An arginine in a surface loop, with a second arginine directly beside it, was the most distinctive residue of this site on a bacterial RapZ C-terminal domain-containing protein. The binder was a helical minibinder of 71 residues. All structures and binding effects described here were computed, and none was measured in a laboratory.

Target sequence: MLLDLYSFGFRRSGIPSDGSDHGGGFVFDCRCLPNPGKFEEYQVLTGLDTSVQDWLEAKEETVMFLNHVKGTLDLSVKRYIARDFERLMVSCGCTGGQHRSVYVAENLGKHFSRYPGLSVQLTHTERSFWPASTQLQER

Starting binder: NQVRELEELANAIQFYLEALERGDEGAREGLAEAAKRLSKIWPEVEDVSDELEALIYDALKDLRQYRARHR

That arginine was the target's R11. At the start, the binder's third helix set D50, E51 and A54 against it, while binder D50, E53 and D58 formed salt bridges with target R31, R100 and R12, respectively. The binder's second helix and the following loop met target residues G37 to E40. Each design was made from the incumbent, the best binder up to that point.

The R64K variant was predicted to bind the target far less avidly than the incumbent. In the binder's third helix, R64 had rested against target P131. Lysine instead hydrogen-bonded to the backbone of target Q43 and touched L136, while binder L60 lost target Q43 and binder E51 lost target R11. Keeping the positive charge was apparently not enough.

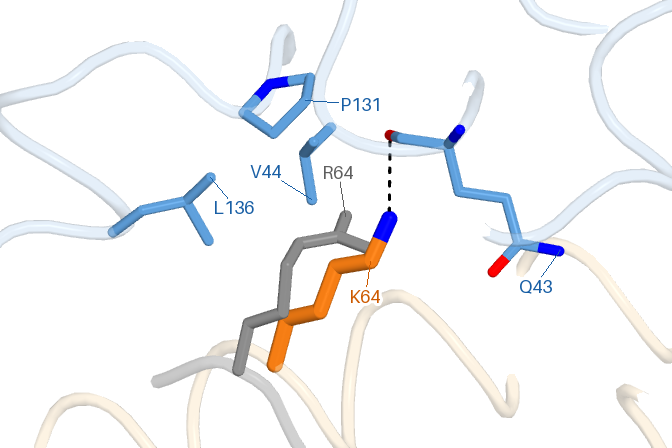
R64K near target Q43, V44, P131 and L136, with the old side chain gray, the new one orange and target residues blue. Only one of the repeated predictions is pictured each time, with dashes for its possible hydrogen bonds; the text counts only contacts that most of the models share.

Together, V45I, E46D and E51S seemed to hurt predicted binding. In the binder's loop, I45 kept the backbone hydrogen bond to target K38, and D46 only grazed that lysine, as E46 had. S51 largely gave up the glutamate's contact with target R11. Removing an acid near an arginine may have cost something, but the substitutions were not tested separately.

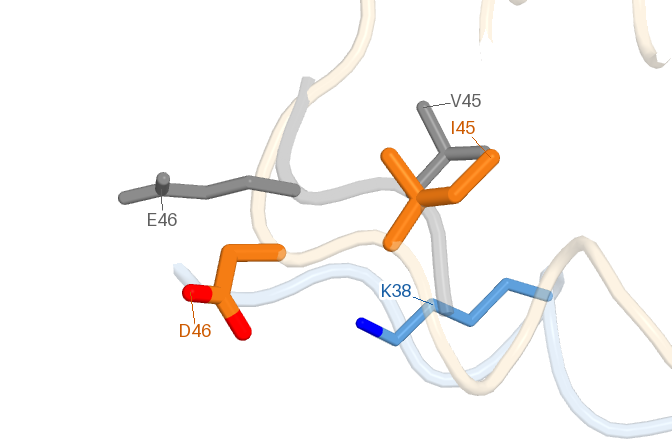
V45I and E46D beside target K38.

The modelled interaction of the E51S, Y57D and D58E variant lost a great deal of strength against the incumbent. Binder Y57 had hydrogen-bonded to target N35 and covered G96, and binder D58 had paired with target R12. Neither replacement held a steady contact, and S51 only brushed target R11. A new backbone hydrogen bond from binder E46 to target K38 evidently did not compensate.

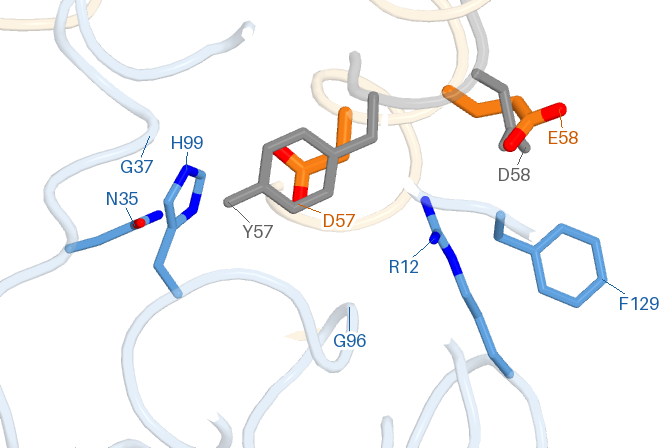
Y57D and D58E with target R12, N35, G37, G96, H99 and F129.

A54H appeared to impair predicted binding severely. Binder A54 sat in the third helix against target R11. Histidine kept that contact and reached R12 too, although binder E51 lost R11. The added contact brought no benefit, which suggested that there was little room for a ring so close to the arginines.

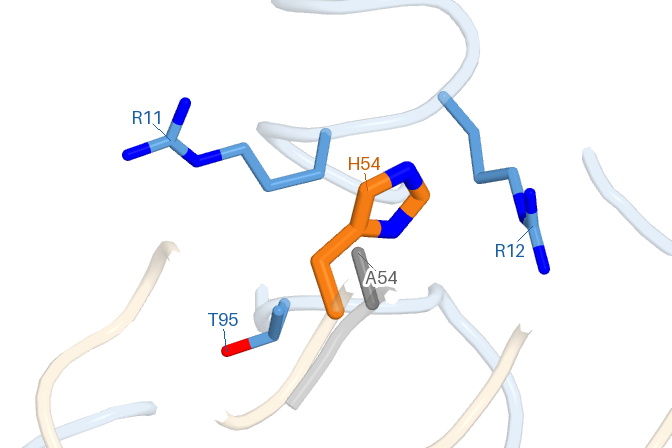
A54H with target R11, R12 and T95.

Following S39L, V45M and K61D, the binder was expected to bind much more weakly. Binder S39, in the second helix, had lain against target E40, whereas leucine only skimmed E40 and Q43. M45 kept the backbone bond to target K38, and D61 exchanged a faint contact with target F129 for a salt bridge to R12. Meanwhile, binder D50 lost its packing with target R11 and R31 and its hydrogen bond to T95, possibly outweighing the new ion pair.

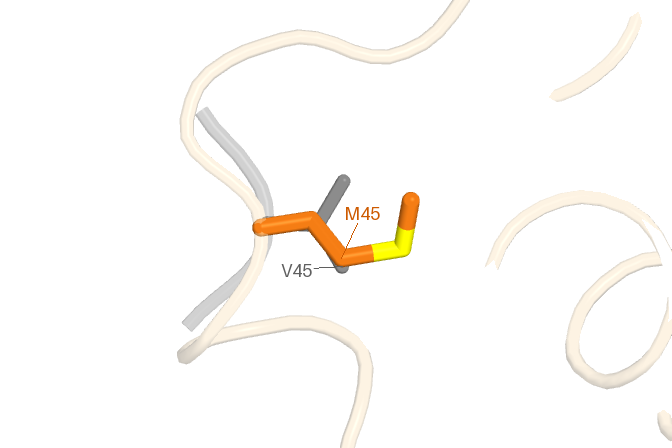
V45M, with no target residue close enough to be drawn.

As I read the prediction, R64Y was a loss for binding. Tyrosine left target P131 to hydrogen-bond with Q43 and lie against Q43 and V44. Binder D50 lost its packing with target T95, and binder E51 lost target R11. Like lysine, tyrosine turned toward Q43, and neither improved on the arginine.

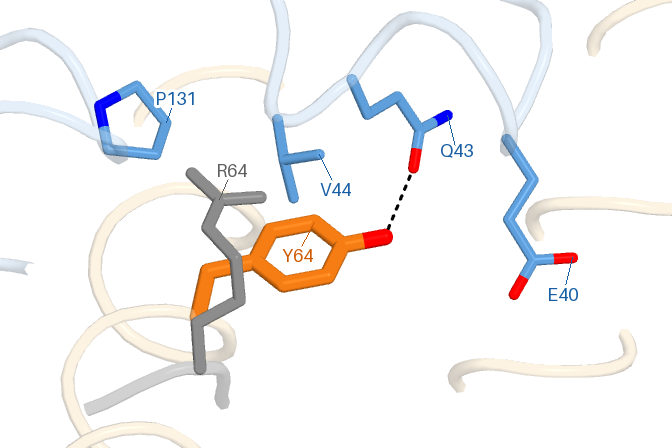
R64Y with target E40, Q43, V44 and P131.

The variant carrying E51V, E53R and R71M was predicted to bind far less avidly than the incumbent. It could not be placed reliably on the target, so its contacts were unknown. Binder E53 had hydrogen-bonded to target N35 and T95 and paired with R100, and an arginine there would face a like charge. That was a plausible cause, though binder E51's contact with target R11 and the terminal R71's slight touch on target E138 were also at stake.

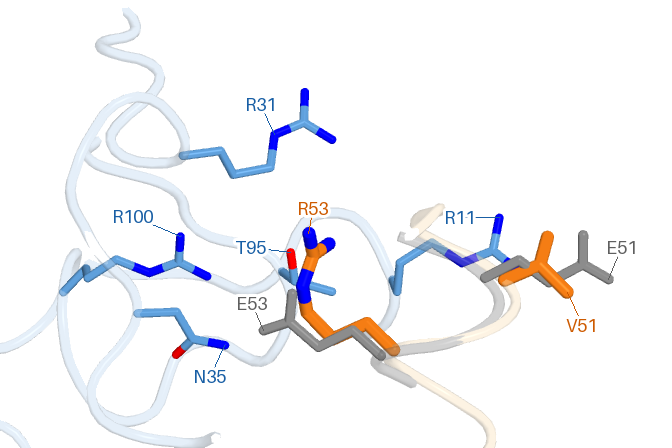
E53R and E51V, overlaid on the incumbent's pose, with target R11, R31, N35, T95 and R100.

The combination of E53A, Y57M and D58Y seemed to hurt badly in the prediction, and it gave no dependable binding arrangement. It removed the binder's carboxylates facing target R100 and R12, along with the tyrosine hydroxyl available to target N35. So much polar chemistry changed at once that no single substitution could be blamed.

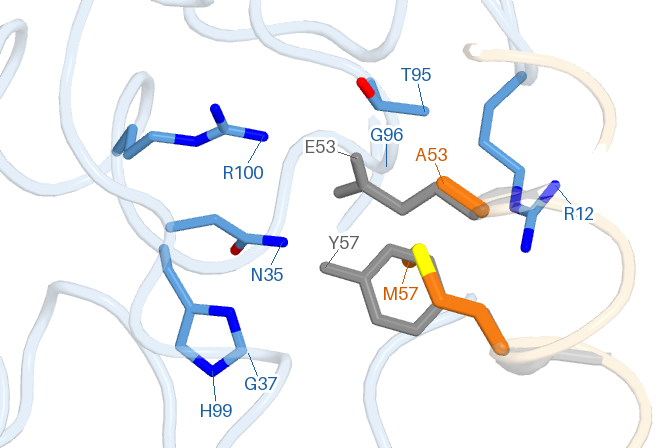
Y57M and E53A, overlaid on the incumbent's pose, with target R12, N35, G37, T95, G96, H99 and R100.

With A54R, the computed interaction fell far short of the incumbent's. The new arginine still touched target R11 but brought a positive charge close to it, and binder E51 and L60 lost target R11 and Q43, respectively. Repulsion probably contributed, although bulk was the simpler explanation for both this result and the histidine's.

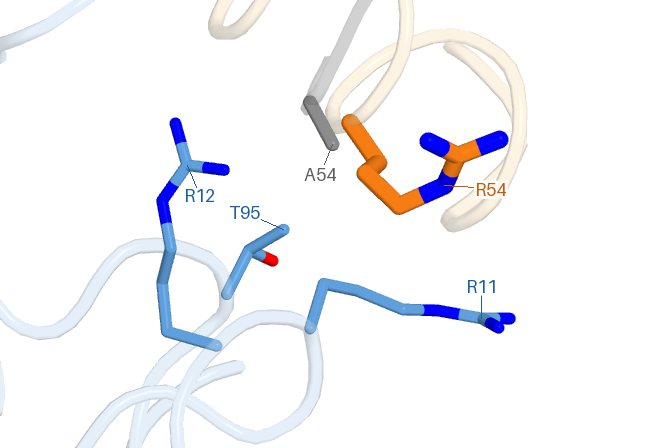
A54R with target R11, R12 and T95.

E53T, L60S and R64Y appeared to impair predicted binding greatly, leaving the binder's placement uncertain. Threonine at binder position 53 could not form the salt bridge to target R100, and serine offered less surface than binder L60 had presented to target Q43. R64Y had already been unfavorable alone, so the other substitutions probably deepened that loss.

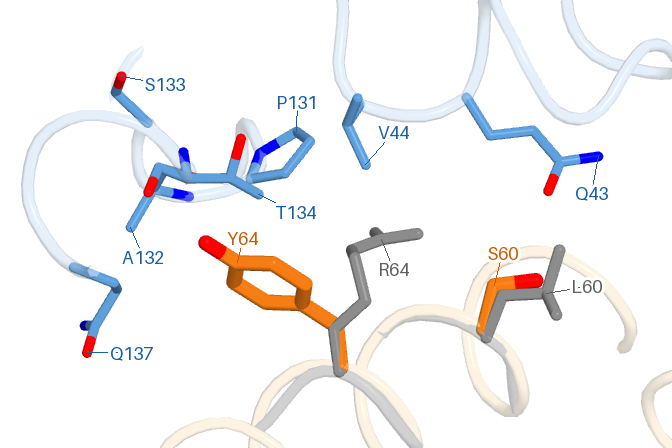
R64Y and L60S, overlaid on the incumbent's pose, with target Q43, V44, P131, A132, S133, T134 and Q137.

After V45H, R64T and R71N, the binder was predicted to hold the target much more weakly. H45 retained the backbone bond to target K38, and T64 still met target P131. N71 lost an already marginal contact with target E138, and binder D50 no longer lay against target T95. These small differences did not explain so large a drop.

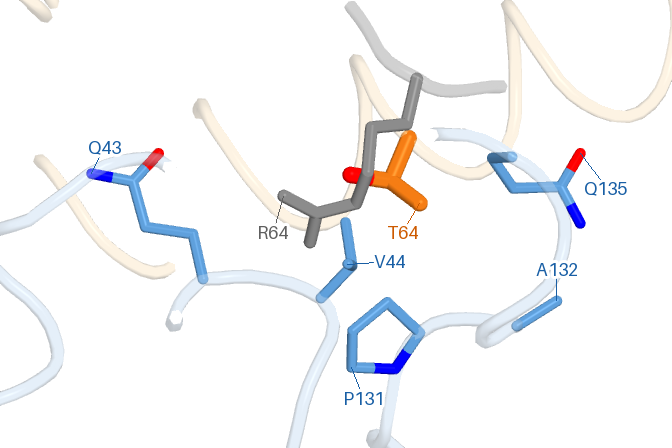
R64T with target Q43, V44, P131, A132 and Q135.

The way I saw it, S39N was a predicted gain for binding. Asparagine preserved the serine's contact with target E40 and added a hydrogen bond to target Q43, a partner that its longer polar side chain was probably better able to reach. Binder E51 lost its packing with target R11 here too, so that contact was unlikely to explain the earlier losses by itself. S39N was carried forward in the new incumbent.

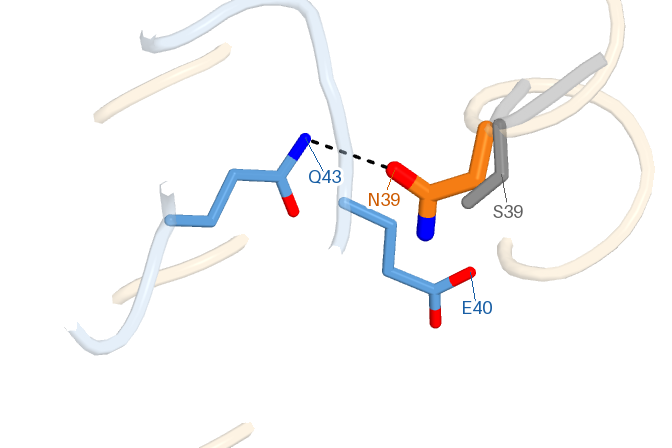
S39N with target E40 and Q43.

The E53N variant was expected to bind far less avidly than this incumbent. The glutamate's hydrogen bonds to target N35 and T95 and its salt bridge to R100 all disappeared, leaving asparagine only glancing contact with N35, K38 and T95. This design isolated binder position 53, and suggested that a shorter, neutral side chain could not supply the reach and charge needed there.

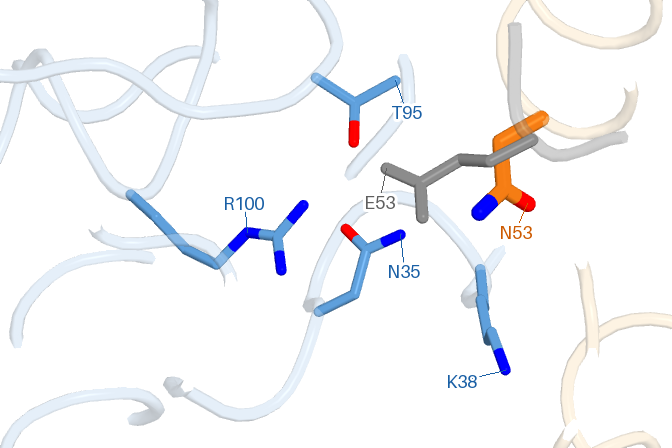
E53N with target N35, K38, T95 and R100.

Taken together, W42Y, R64A and R69A seemed to do nothing to predicted binding. Binder Y42 kept the tryptophan's contact with target K38 but not G37, A64 scarcely reached target P131, and position 69 had no steady partner either way. Binder Y57 moved its hydrogen bond from target N35 to Q98, while binder D50 lost its packing with target R31 and its bond to T95. R64 was thus dispensable in this combination, but the incumbent stayed.

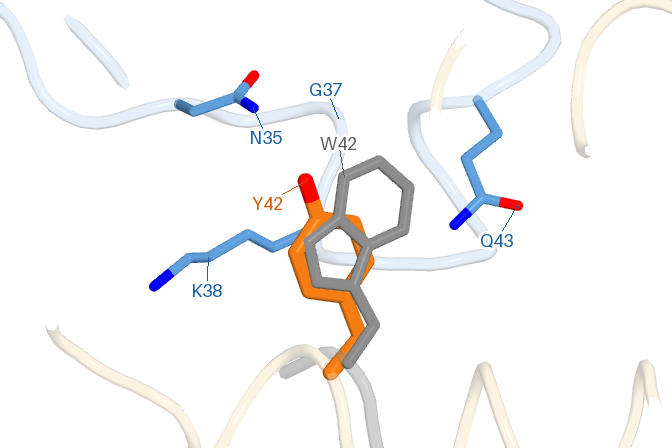
W42Y with target N35, G37, K38 and Q43.

The modelled interaction of the D50E variant lost strength against the incumbent. There, binder D50 formed salt bridges with target R11 and R31 and hydrogen-bonded to T95. Glutamate still touched both arginines, but paired only with R31 and left T95. With the charge unchanged, the extra methylene probably put the carboxylate in a poorer position.

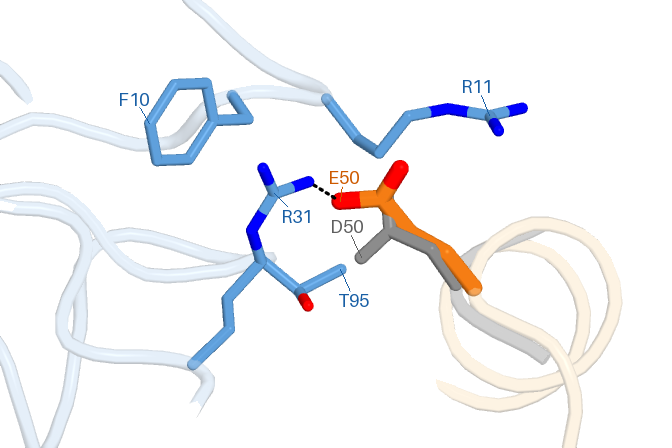
D50E with target F10, R11, R31 and T95.

N39A, E53K and R64K appeared to impair computed binding heavily, and no trustworthy complex emerged. Alanine could not make the binder asparagine's hydrogen bond to target Q43, K53 reversed the charge facing target R100, and R64K had already fared poorly alone. Any of them could have contributed.

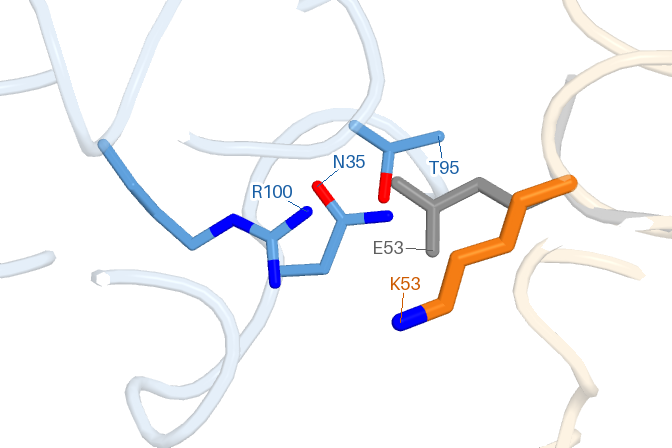
E53K, overlaid on the incumbent's pose, with target N35, T95 and R100.

Following P43Y, E51W and E53H, the binder was predicted to bind much more weakly, with no well-defined position on the target. Binder P43 had nestled against target F39, whereas binder E51 by then only brushed target R11. Both became large aromatics, but losing the E53 carboxylate might have been enough to account for the result.

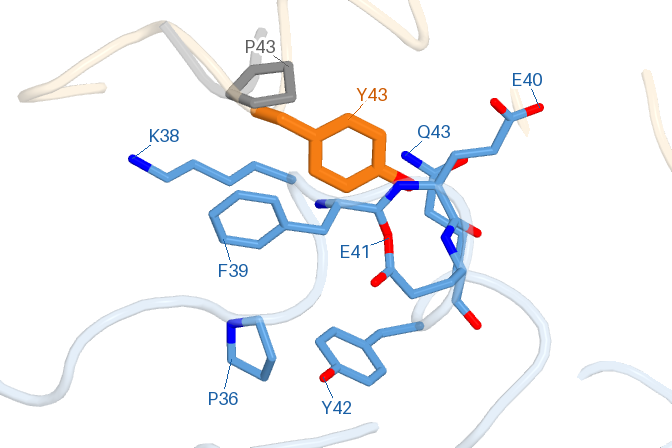
P43Y, overlaid on the incumbent's pose, with target P36, K38, F39, E40, E41, Y42 and Q43.

To my eye, P43T, Y57S and L60D were a large predicted loss for binding. The variant could not be modelled convincingly on the target, even with binder E53 intact. It gave up the proline against target F39 and the tyrosine ring over target T95 and G96, and put an acid where leucine had grazed target Q43. The loss of nonpolar surface was a plausible shared cause.

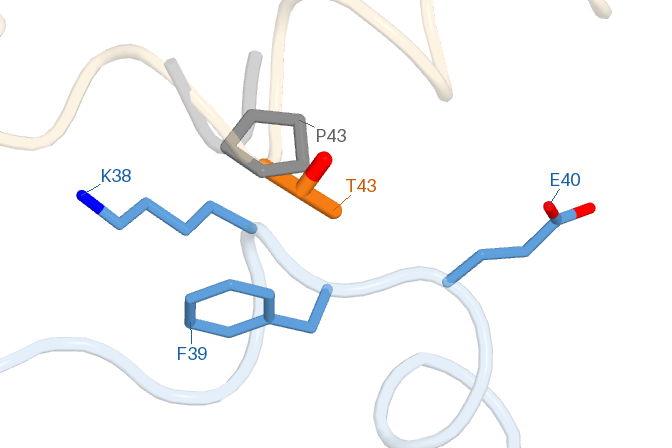
P43T, overlaid on the incumbent's pose, with target K38, F39 and E40.

The W42Y, K61Q and R69A variant was predicted to bind more avidly than the incumbent. Binder Y42 lay against target K38 without G37, Q61 met target F129 as lysine had, and A69 had no steady partner. Elsewhere, binder Y57 gained contact with target R12, binder D58 paired with target R11, and binder R64 hydrogen-bonded to the backbone of target F129. Binder D50 gave up target R11 and its bond to T95. Removing positive charge may have suited this basic site, but the earlier W42Y and R69A design differed at both 61 and 64, so no substitution earned sole credit. All three were carried forward.

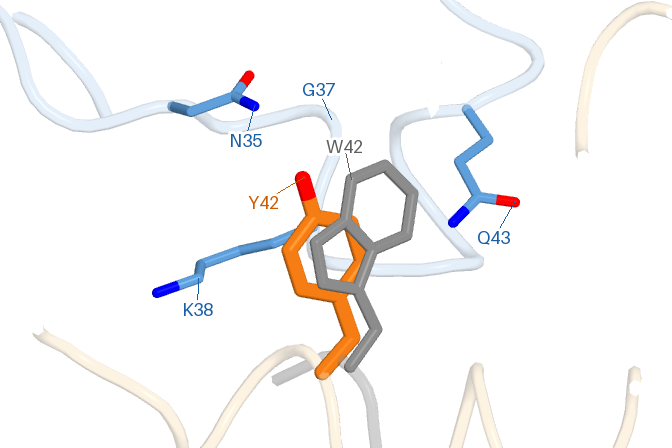
W42Y with target N35, G37, K38 and Q43.

That design was the best overall. It carried S39N, W42Y, K61Q and R69A, had a confidently modelled interface, and was predicted to bind better than the starting binder.

Final binder: NQVRELEELANAIQFYLEALERGDEGAREGLAEAAKRLNKIYPEVEDVSDELEALIYDALQDLRQYRAAHR

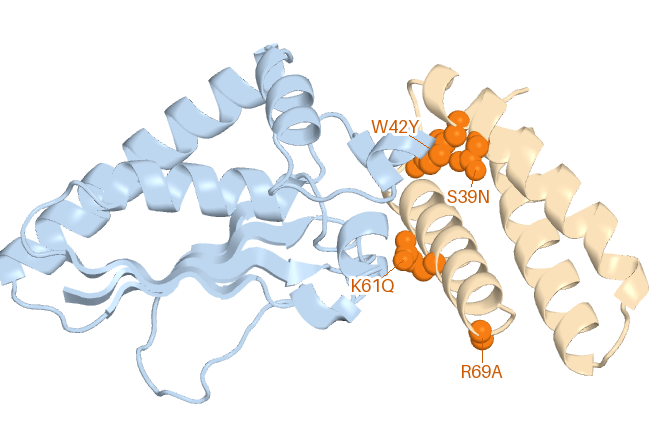
The final complex, with the target pale blue, the binder pale orange and the side chains that differ from the start shown as orange spheres.

For this target, the predictions favored well-placed acids along the binder's third helix. The clearest preference was for glutamate at binder position 53, facing target N35, T95 and R100, since every design that replaced it fared far worse. Aspartate was preferred to glutamate at 50, beside target R31, and a small alanine to histidine or arginine at 54, against target R11. Binder Y57, over target T95 and G96, and D58, by target R11 and R12, also looked worth keeping, though they were changed only in combinations.

Around that core, the predictions favored asparagine at binder position 39 for target Q43 and arginine over lysine or tyrosine at 64, near target F129 and P131. The best design also had tyrosine at 42 against target K38, proline at 43 against target F39, and glutamine at 61 against target F129. Binder position 45 bonded to target K38 through its backbone, and no design that replaced its valine did better. The changes to avoid were removing the acid at 53, adding bulk or positive charge beside target R11, and assuming that a similar side chain or an extra contact would preserve predicted binding.